The target is a bacterial SpoIIAA-like protein.

Target sequence: MTDLKVIKTDWEPANRLIVTHISGDLDKEDVIRWEESLQAALDQVEDGGTFRIFVNLHGFTALNFDAHKHFRNIIPLTLAEYGWRVGYVAMFEEEASGLVLSSKRNIRCLAAAHCHQDETKIAKYESLYSSPNERFFTDPEMAEAWIRSIA

Starting nanobody: QVQLVESGGGLVQAGGSLRLSCAASGLTFSDYELGWFRQAPGKEREFVAAIDVGGSTNYADSVKGRFTISRDNSKNTQYLQMNSLKPEDTAVYYCAAFLPRDSAFYEPDIYWGQGTQVTVSS

Predicted structure:
């Protein structure tokens, strides 16, 4: 038994919360499955609705360049369709210059929590790219408590 | 201090071959996925080839069957054999080393070489 992969996205309508979770050593096909699970959850949000998102990457590793490159674009491009510009997209000049915010089905993203085990990178992102409604955590329990508290 | 240094670039006629080399100091290639990227004038840097620590390879569709990546961990060096070259292969080619386990957040930890020019004339 080598690695247990987690790819799961849930929509909690009572809390207006999408919880998306990947962990384990993922290749590009796994990352595509994750993108599909995120889209499926977003399809459940009613037209004109709102959501917050918890992006839980704790335990996630991309297996190769190709997987990482695909992975990196999913959250910025997806949330932009719902009117949300992630704070860290400015780090990626090409993505930032071409990013177009829209309001797909009049649905709006209102907040994002991001979680990953890399303490150095999380501290950097929290310092440079966080905002009142977007934060970065190493502890998934703290991230979940925070994203649930702002609504 | 990490350095990746490419060599082997140059001018070649269409249909010809070149072999690029990349030697590293300050890191041990055997722990890394290795790769090659290229950037043509006015275009974005694009993926060409990669080889993981176990030796499995992956290629961009545009180079499959013509390019071969390899590694020699005893020399801390990787190679890109480029055959059947076309004018559209003209670019600066960059050596890269990627440590996926430690770089899985949004910003990867990638070490880059300085690049070597490959020019393919018709």
């Amino acid at each position: 038994m080598t690695d247990l992969k987690v790819i799961k996205t849930d929509w909690e309508p009572a809390n207006r919360l999408i919880v998306t979770h990947i962990s384990g050593d993922l290749d590009k096909e796994d990352v595509i499955r994750w993108e599909e699970s995120l889209q499926a959850a977003l399809d459940q949000v009613e037209d004109g609705g709102t959501f917050r998102i918890f992006v839980n990457l704790h335990g996630f590793t991309a297996l190769n360049f190709d997987a990482h490159k695909h992975f990196r674009n999913i959250i910025p491009l997806t949330l932009a369709e719902y009117g949300w510009r992630v704070g860290y997209v400015a780090m990626f000049e090409e993505e930032a210059s071409g990013l177009v915010l829209s309001s797909k089905r009049n649905i709006r993203c209102l907040a994002a929590a991001h979680c990953h085990q890399d303490e150095t990178k999380i501290a950097k992102y929290e310092s440079l790219y966080s905002s009142p409604n977007e934060r970065f955590f190493t502890d998934p329990e703290m991230a979940e408590a925070w994203i649930r508290s702002i609504a | 201090q990490v350095q990746l240094v490419e060599s082997g670039g140059g001018l070649v006629q269409a249909g010809g071959s070149l072999r690029l080399s990349c030697a590293a100091s300050g890191l041990t290639f055997s722990d890394y996925e290795l790769g090659w990227f290229r950037q043509a004038p006015g275009k974005e840097r694009e993926f060409v080839a990669a080889i993981d620590v176990g030796g499995s390879t992956n290629y961009a569709d545009s180079v499959k069957g013509r390019f071969t990546i390899s590694r020699d961990n005893s020399k801390n060096t990787q190679y890109l054999q480029m055959n059947s070259l076309k004018p559209e292969d003209t670019a600066v080619y960059y050596c890269a080393a990627f440590l996926p386990r430690d770089s899985a957040f949004y910003e990867p930890d990638i070490y880059w070489g300085q690049g070597t020019q490959v020019t393919v004339s018709s």

Every structure and every change in binding I describe is a computed prediction, and none has been measured.

## Mutant 1: Phe105Ile

I'd call Phe105Ile a heavy loser for predicted binding. Counting sequentially along each chain, position 105 falls in the nanobody's CDR3 loop. Its phenylalanine nestles among the target's Leu57, His116, Lys121, Ile122, Tyr125 and Phe136, while its backbone hydrogen-bonds to target His68. With isoleucine, no reliable complex emerges. Both side chains are hydrophobic, so I infer that this pocket needs the reach and flat face of a ring. The starting design remains our parent sequence.

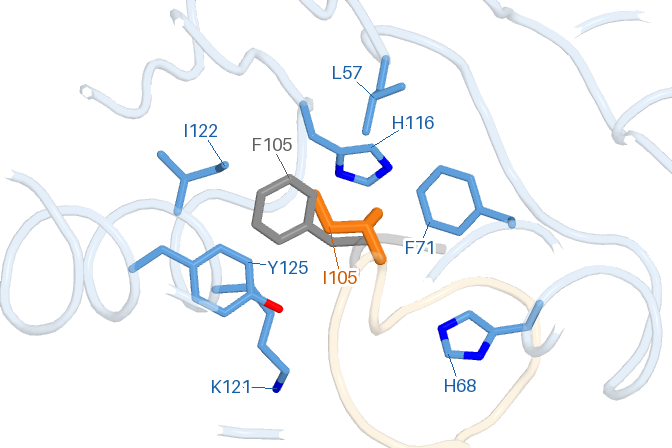
Phe105Ile is shown with the old side chain gray, the new one orange and target residues blue, including Leu57, His116, Ile122 and Tyr125. Here and below, any dashes link polar atoms that lie close in one sampled model; the text follows the consensus of the predictions, so the two can differ.

## Mutant 2: Asp109Trp

Asp109Trp, also in CDR3, is predicted to roughly preserve affinity. The aspartate forms a salt bridge with target Lys121, whereas tryptophan lies against target Ala62, Asn64, Phe65 and His68, and the nanobody shifts. CDR3 gains backbone hydrogen bonds to target His116, Arg72 and His68, but the binder's Glu33 loses its hold on target Asn64 and Phe65. The gains and losses seem to cancel, and we keep the aspartate.

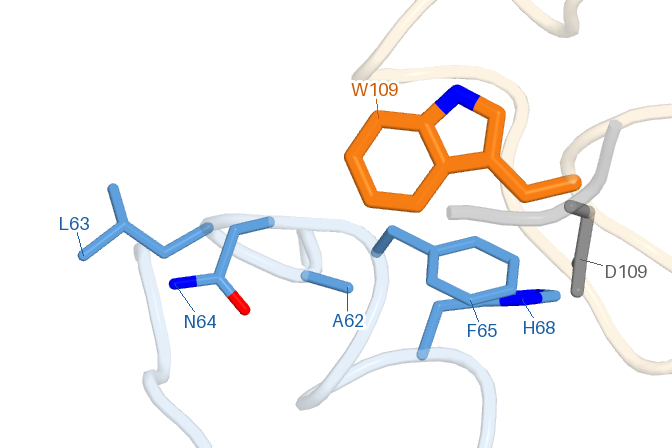
Asp109Trp is shown near target Ala62, Asn64, Phe65 and His68, with the old binder laid onto the new pose.

## Mutant 3: Tyr106Phe

With Tyr106Phe in place, the target is expected to be engaged far worse than by the parent sequence. This CDR3 tyrosine touches target Leu57, Phe71, Tyr88 and Tyr125, and both contacts and hydrogen-bonds to target His114. Phenylalanine lacks only the hydroxyl, yet the mutant cannot be placed with confidence. That suggests the hydrogen bond matters, perhaps by satisfying a polar group in largely hydrophobic surroundings.

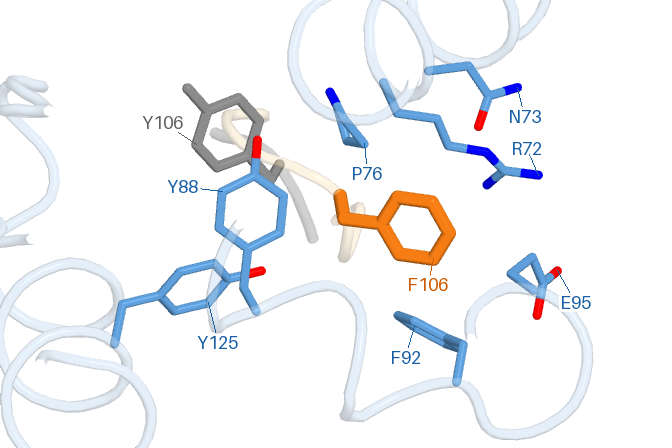
Tyr106Phe is shown with target Arg72, Tyr88, Phe92 and Tyr125.

## Mutant 4: Glu33Tyr

For Glu33Tyr, in CDR1, predicted affinity is diminished versus the parent sequence. Glutamate rests against target Asn64 and Phe65 and hydrogen-bonds to the latter's backbone. The tyrosine mutant has no convincing binding mode. A carboxylate is a good partner for a backbone amide, and a bulky ring probably cannot reproduce that geometry.

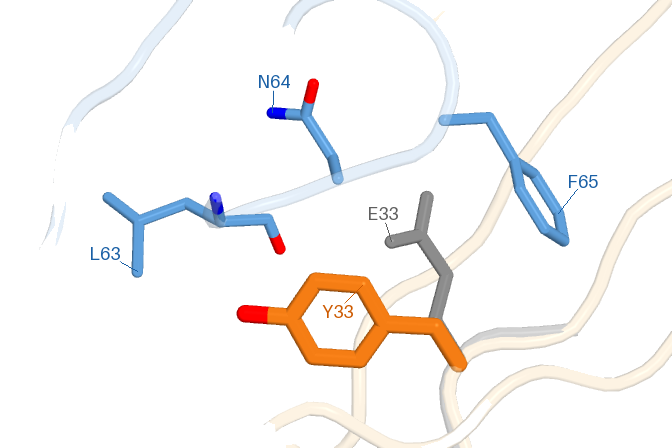
Glu33Tyr is laid onto the earlier design's pose, beside target Leu63, Asn64 and Phe65.

## Mutant 5: Phe105Ser

I'd call Phe105Ser a loser for predicted binding, by a wide margin. Serine is small and polar, with little to offer target Leu57, Ile122, Tyr125 and Phe136 in place of the ring, and the complex becomes uncertain. Taken with isoleucine, it points to a pocket that needs filling by a large aromatic group.

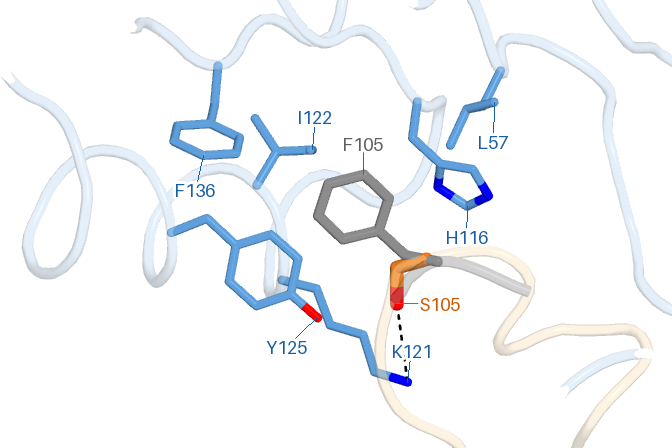
Phe105Ser is shown with target Leu57, Ile122, Tyr125 and Phe136.

## Mutant 6: Ala104Pro

Ala104Pro is computed to be strongly affinity-lowering. The CDR3 alanine sits against target Phe60 and Thr61; with proline there is no dependable structure to inspect. Proline restricts the backbone and removes its amide hydrogen, so it may distort the loop just ahead of the binder's Phe105 and Tyr106.

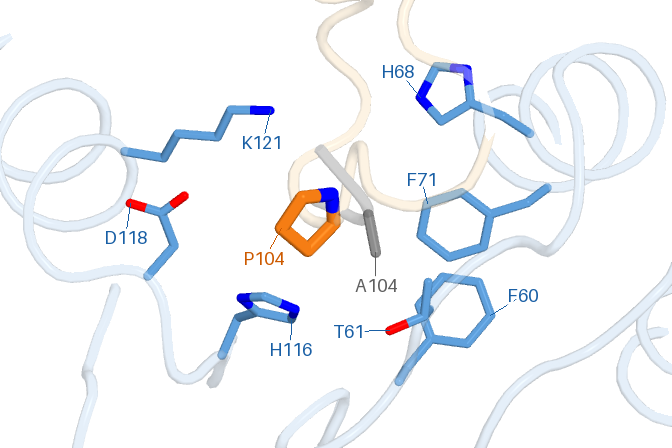
Ala104Pro appears with target Phe60, Thr61, His68 and His116.

## Mutant 7: Tyr106Trp

With Tyr106Trp, the nanobody is predicted to engage the target less well than the parent sequence does. Tryptophan is still aromatic, but it is bulkier and lacks the hydroxyl for bonding to target His114. Its placement is uncertain, so I can only infer that an aromatic ring alone is not enough here.

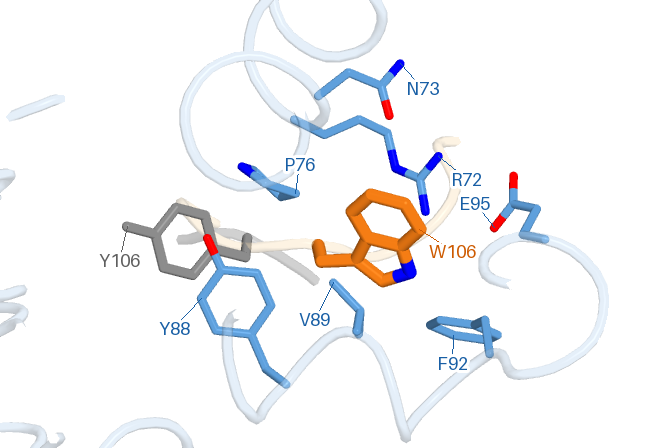
Tyr106Trp appears with target Arg72, Pro76, Tyr88 and Phe92.

## Mutant 8: Ser103Trp

The verdict on Ser103Trp is lower predicted affinity than the parent sequence. This CDR3 serine hydrogen-bonds to target His68 through its backbone. Tryptophan could in principle do the same, but yields no trustworthy complex, perhaps because its bulk crowds the loop. Our parent sequence is still the starting design.

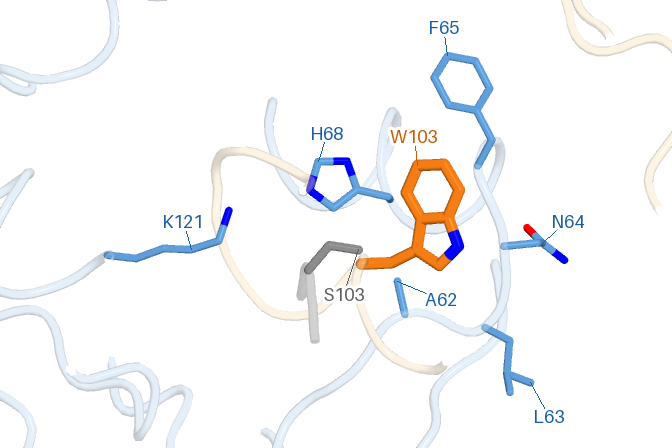
Ser103Trp is shown with target Leu63, Asn64, Phe65, His68 and Lys121.

## Mutant 9: Pro100Leu

I'd call Pro100Leu a winner for predicted binding. The CDR3 proline touches target Leu63, while leucine reaches target Asn64, Phe65 and His68 instead. Its neighbours adjust: the binder's framework Phe47 now meets target Phe65, as binder Ile110 leaves that ring and binder Phe98 leaves target His68. A longer hydrophobic side chain plausibly fits this patch better, though a freer backbone may also help. Leu100 joins the parent sequence.

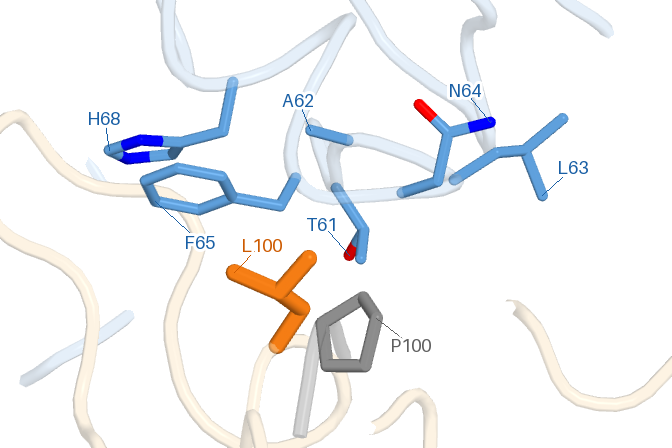
Pro100Leu is shown with target Leu63, Asn64, Phe65 and His68.

## Mutant 10: Glu107Asp

Glu107Asp is predicted to lower affinity relative to the new parent sequence. The CDR3 glutamate lies against target Met91, Phe92 and Lys121, forms a salt bridge with target Lys124 and hydrogen-bonds to target Tyr125. Aspartate keeps all of these and even adds a salt bridge to that same Lys121, so the contacts don't explain the loss. The shorter side chain may have to strain to reach its partners. We keep glutamate.

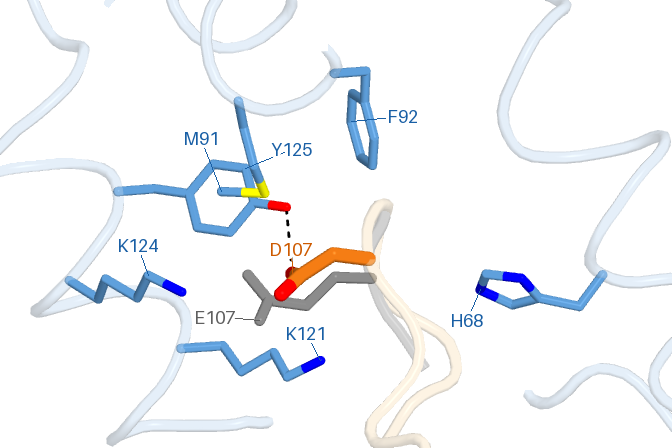
Glu107Asp appears with target Met91, Phe92, Lys121, Lys124 and Tyr125.

## Mutant 11: Pro108Glu

With Pro108Glu in CDR3, modelled binding is far worse than for the parent sequence. Proline rests on target His68. Glutamate keeps that contact, adds a hydrogen bond to it and reaches target Phe65, while the binder's Ser103 loses a hydrogen bond to target Asp118. The new contacts look helpful, so why the drop? My inference is that pulling a charged group out of water, next to a phenyl ring, costs more than the hydrogen bond repays.

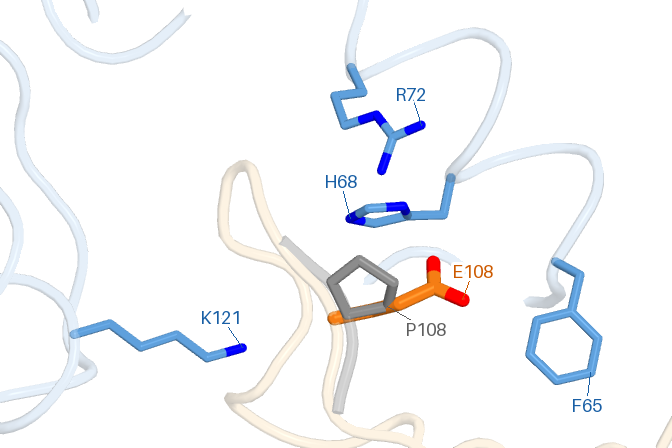
Pro108Glu is shown with target Phe65, His68, Arg72 and Lys121.

## Mutant 12: Glu33Tyr with Leu100 present

For Glu33Tyr in this background, predicted affinity falls far below that of the parent sequence. The glutamate it replaces still touches target Asn64 and bonds to the backbone of target Phe65, and tyrosine again leaves the complex unresolved. Having the binder's Leu100 on the same patch apparently does not compensate.

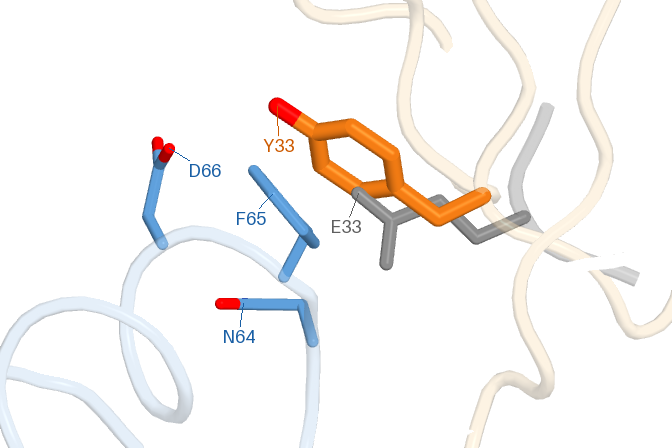
Glu33Tyr appears with target Asn64, Phe65 and Asp66.

## Mutant 13: Tyr106Thr

I'd call Tyr106Thr a big loser for computed binding. In the current parent sequence, the tyrosine lies among target Leu57, Phe71, Tyr88, Phe92 and Tyr125 and bonds to target His114. Threonine gives no credible arrangement. It has a hydroxyl, but is presumably too short to deliver it to the histidine or to fill the space.

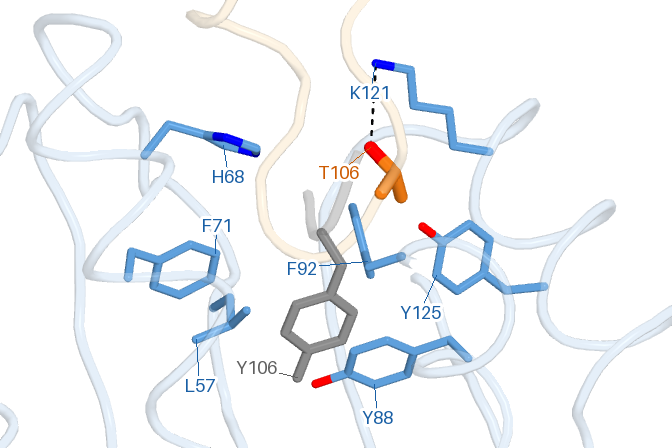
Tyr106Thr is shown with target Leu57, Phe71, Tyr88, Phe92 and Tyr125.

## Mutant 14: Tyr106Pro

Tyr106Pro comes out as sharply affinity-lowering in the prediction. It removes both the ring that meets the target's aromatic cluster and the hydroxyl that reaches target His114, and it constrains the backbone. No reliable complex remains. The substitutions at this position together suggest that tyrosine's shape and its polar tip are both needed.

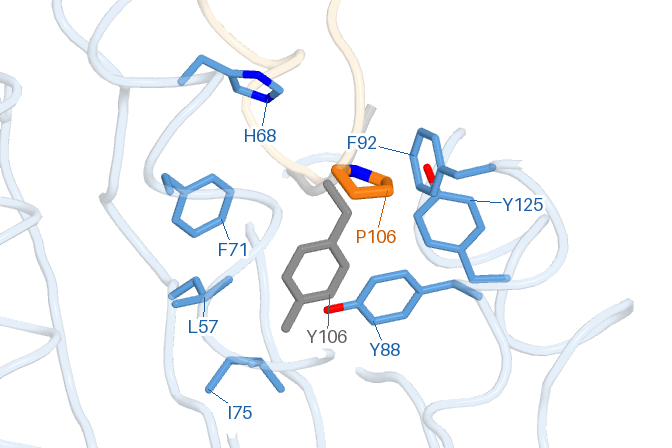
Tyr106Pro appears with target Leu57, Phe71, Ile75, Tyr88 and Phe92.

## Mutant 15: Pro108Val

With Pro108Val in place, the target is predicted to be engaged far better than by the parent sequence. Where proline touches only target His68, valine also meets target Phe65, and the backbone of the binder's Tyr106 gains a hydrogen bond to that histidine. Hydrogen bonds are lost between binder Ser103 and target Asp118, and between the binder's Glu107 backbone and target Lys121.

Recall that glutamate here reaches the same target residues and also loses the Asp118 bond, with the opposite outcome. The likely difference is chemistry: a compact, nonpolar side chain suits this surface better than a charged one. Val108 joins Leu100 in the parent sequence.

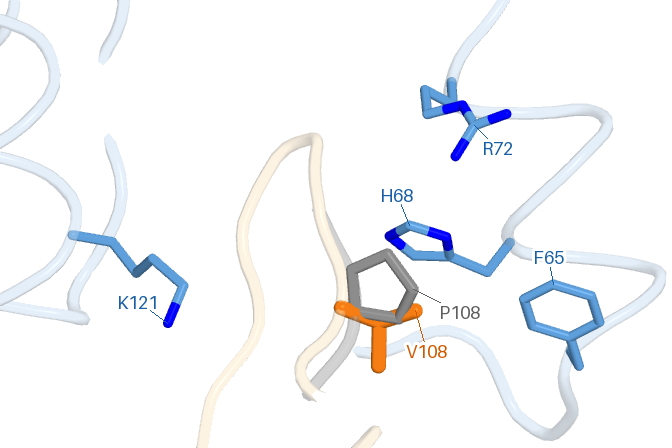
Pro108Val is shown with target Phe65, His68, Arg72 and Lys121.

## Mutant 16: Phe98Ile

The verdict on Phe98Ile is reduced predicted affinity versus the parent sequence. Either side chain at this CDR3 position touches target Phe65. Elsewhere, the binder's Arg101 leaves target Thr61, and its Ser103 bonds to target Lys121 through the backbone instead of the side chain. Losing ring-to-ring packing may be the cause, or these small loop changes may be. We keep phenylalanine.

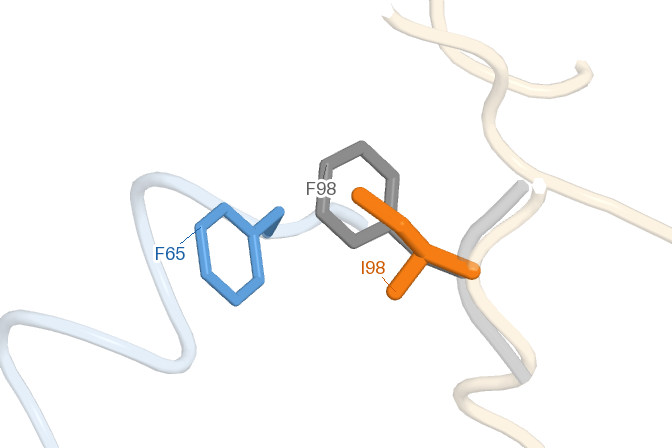
Phe98Ile appears beside target Phe65.

## What this target wants

The best design carries Pro100Leu+Pro108Val and is predicted to bind far better than the starting nanobody, with a confidently modelled interface.

Final sequence: QVQLVESGGGLVQAGGSLRLSCAASGLTFSDYELGWFRQAPGKEREFVAAIDVGGSTNYADSVKGRFTISRDNSKNTQYLQMNSLKPEDTAVYYCAAFLLRDSAFYEVDIYWGQGTQVTVSS

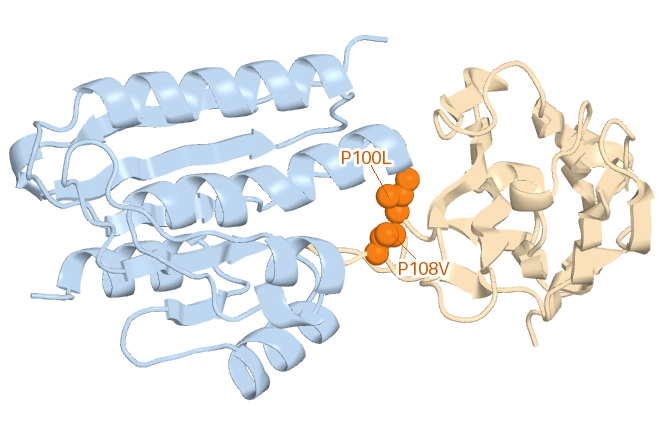
The whole final complex shows the target in pale blue and the binder in pale orange, with the Pro100Leu+Pro108Val side chains as orange spheres.

The predictions favor a binder anchored by neighbouring aromatic residues in CDR3. Position 105 wants phenylalanine for the pocket around target Leu57, Ile122 and Phe136. Position 106 wants tyrosine, with its ring among the target's aromatics and its hydroxyl at target His114. Every replacement tried at either position weakens predicted binding.

Around target Phe65 and His68, the predictions favor nonpolar packing, with leucine at binder position 100, valine at 108 and phenylalanine at 98. They also favor glutamate at 33, for the backbone of target Phe65, and at 107, for target Lys124 and Tyr125. Binder position 109 looks more tolerant, since tryptophan does about as well as aspartate, although in a shifted pose.

On the same evidence, avoid a negative charge at binder position 108, bulky rings at 33 and 103, proline at 104 and a shorter acid at 107. Extra contacts alone are a poor guide here. What the predictions favor is a side chain whose size and polarity match the surface it touches.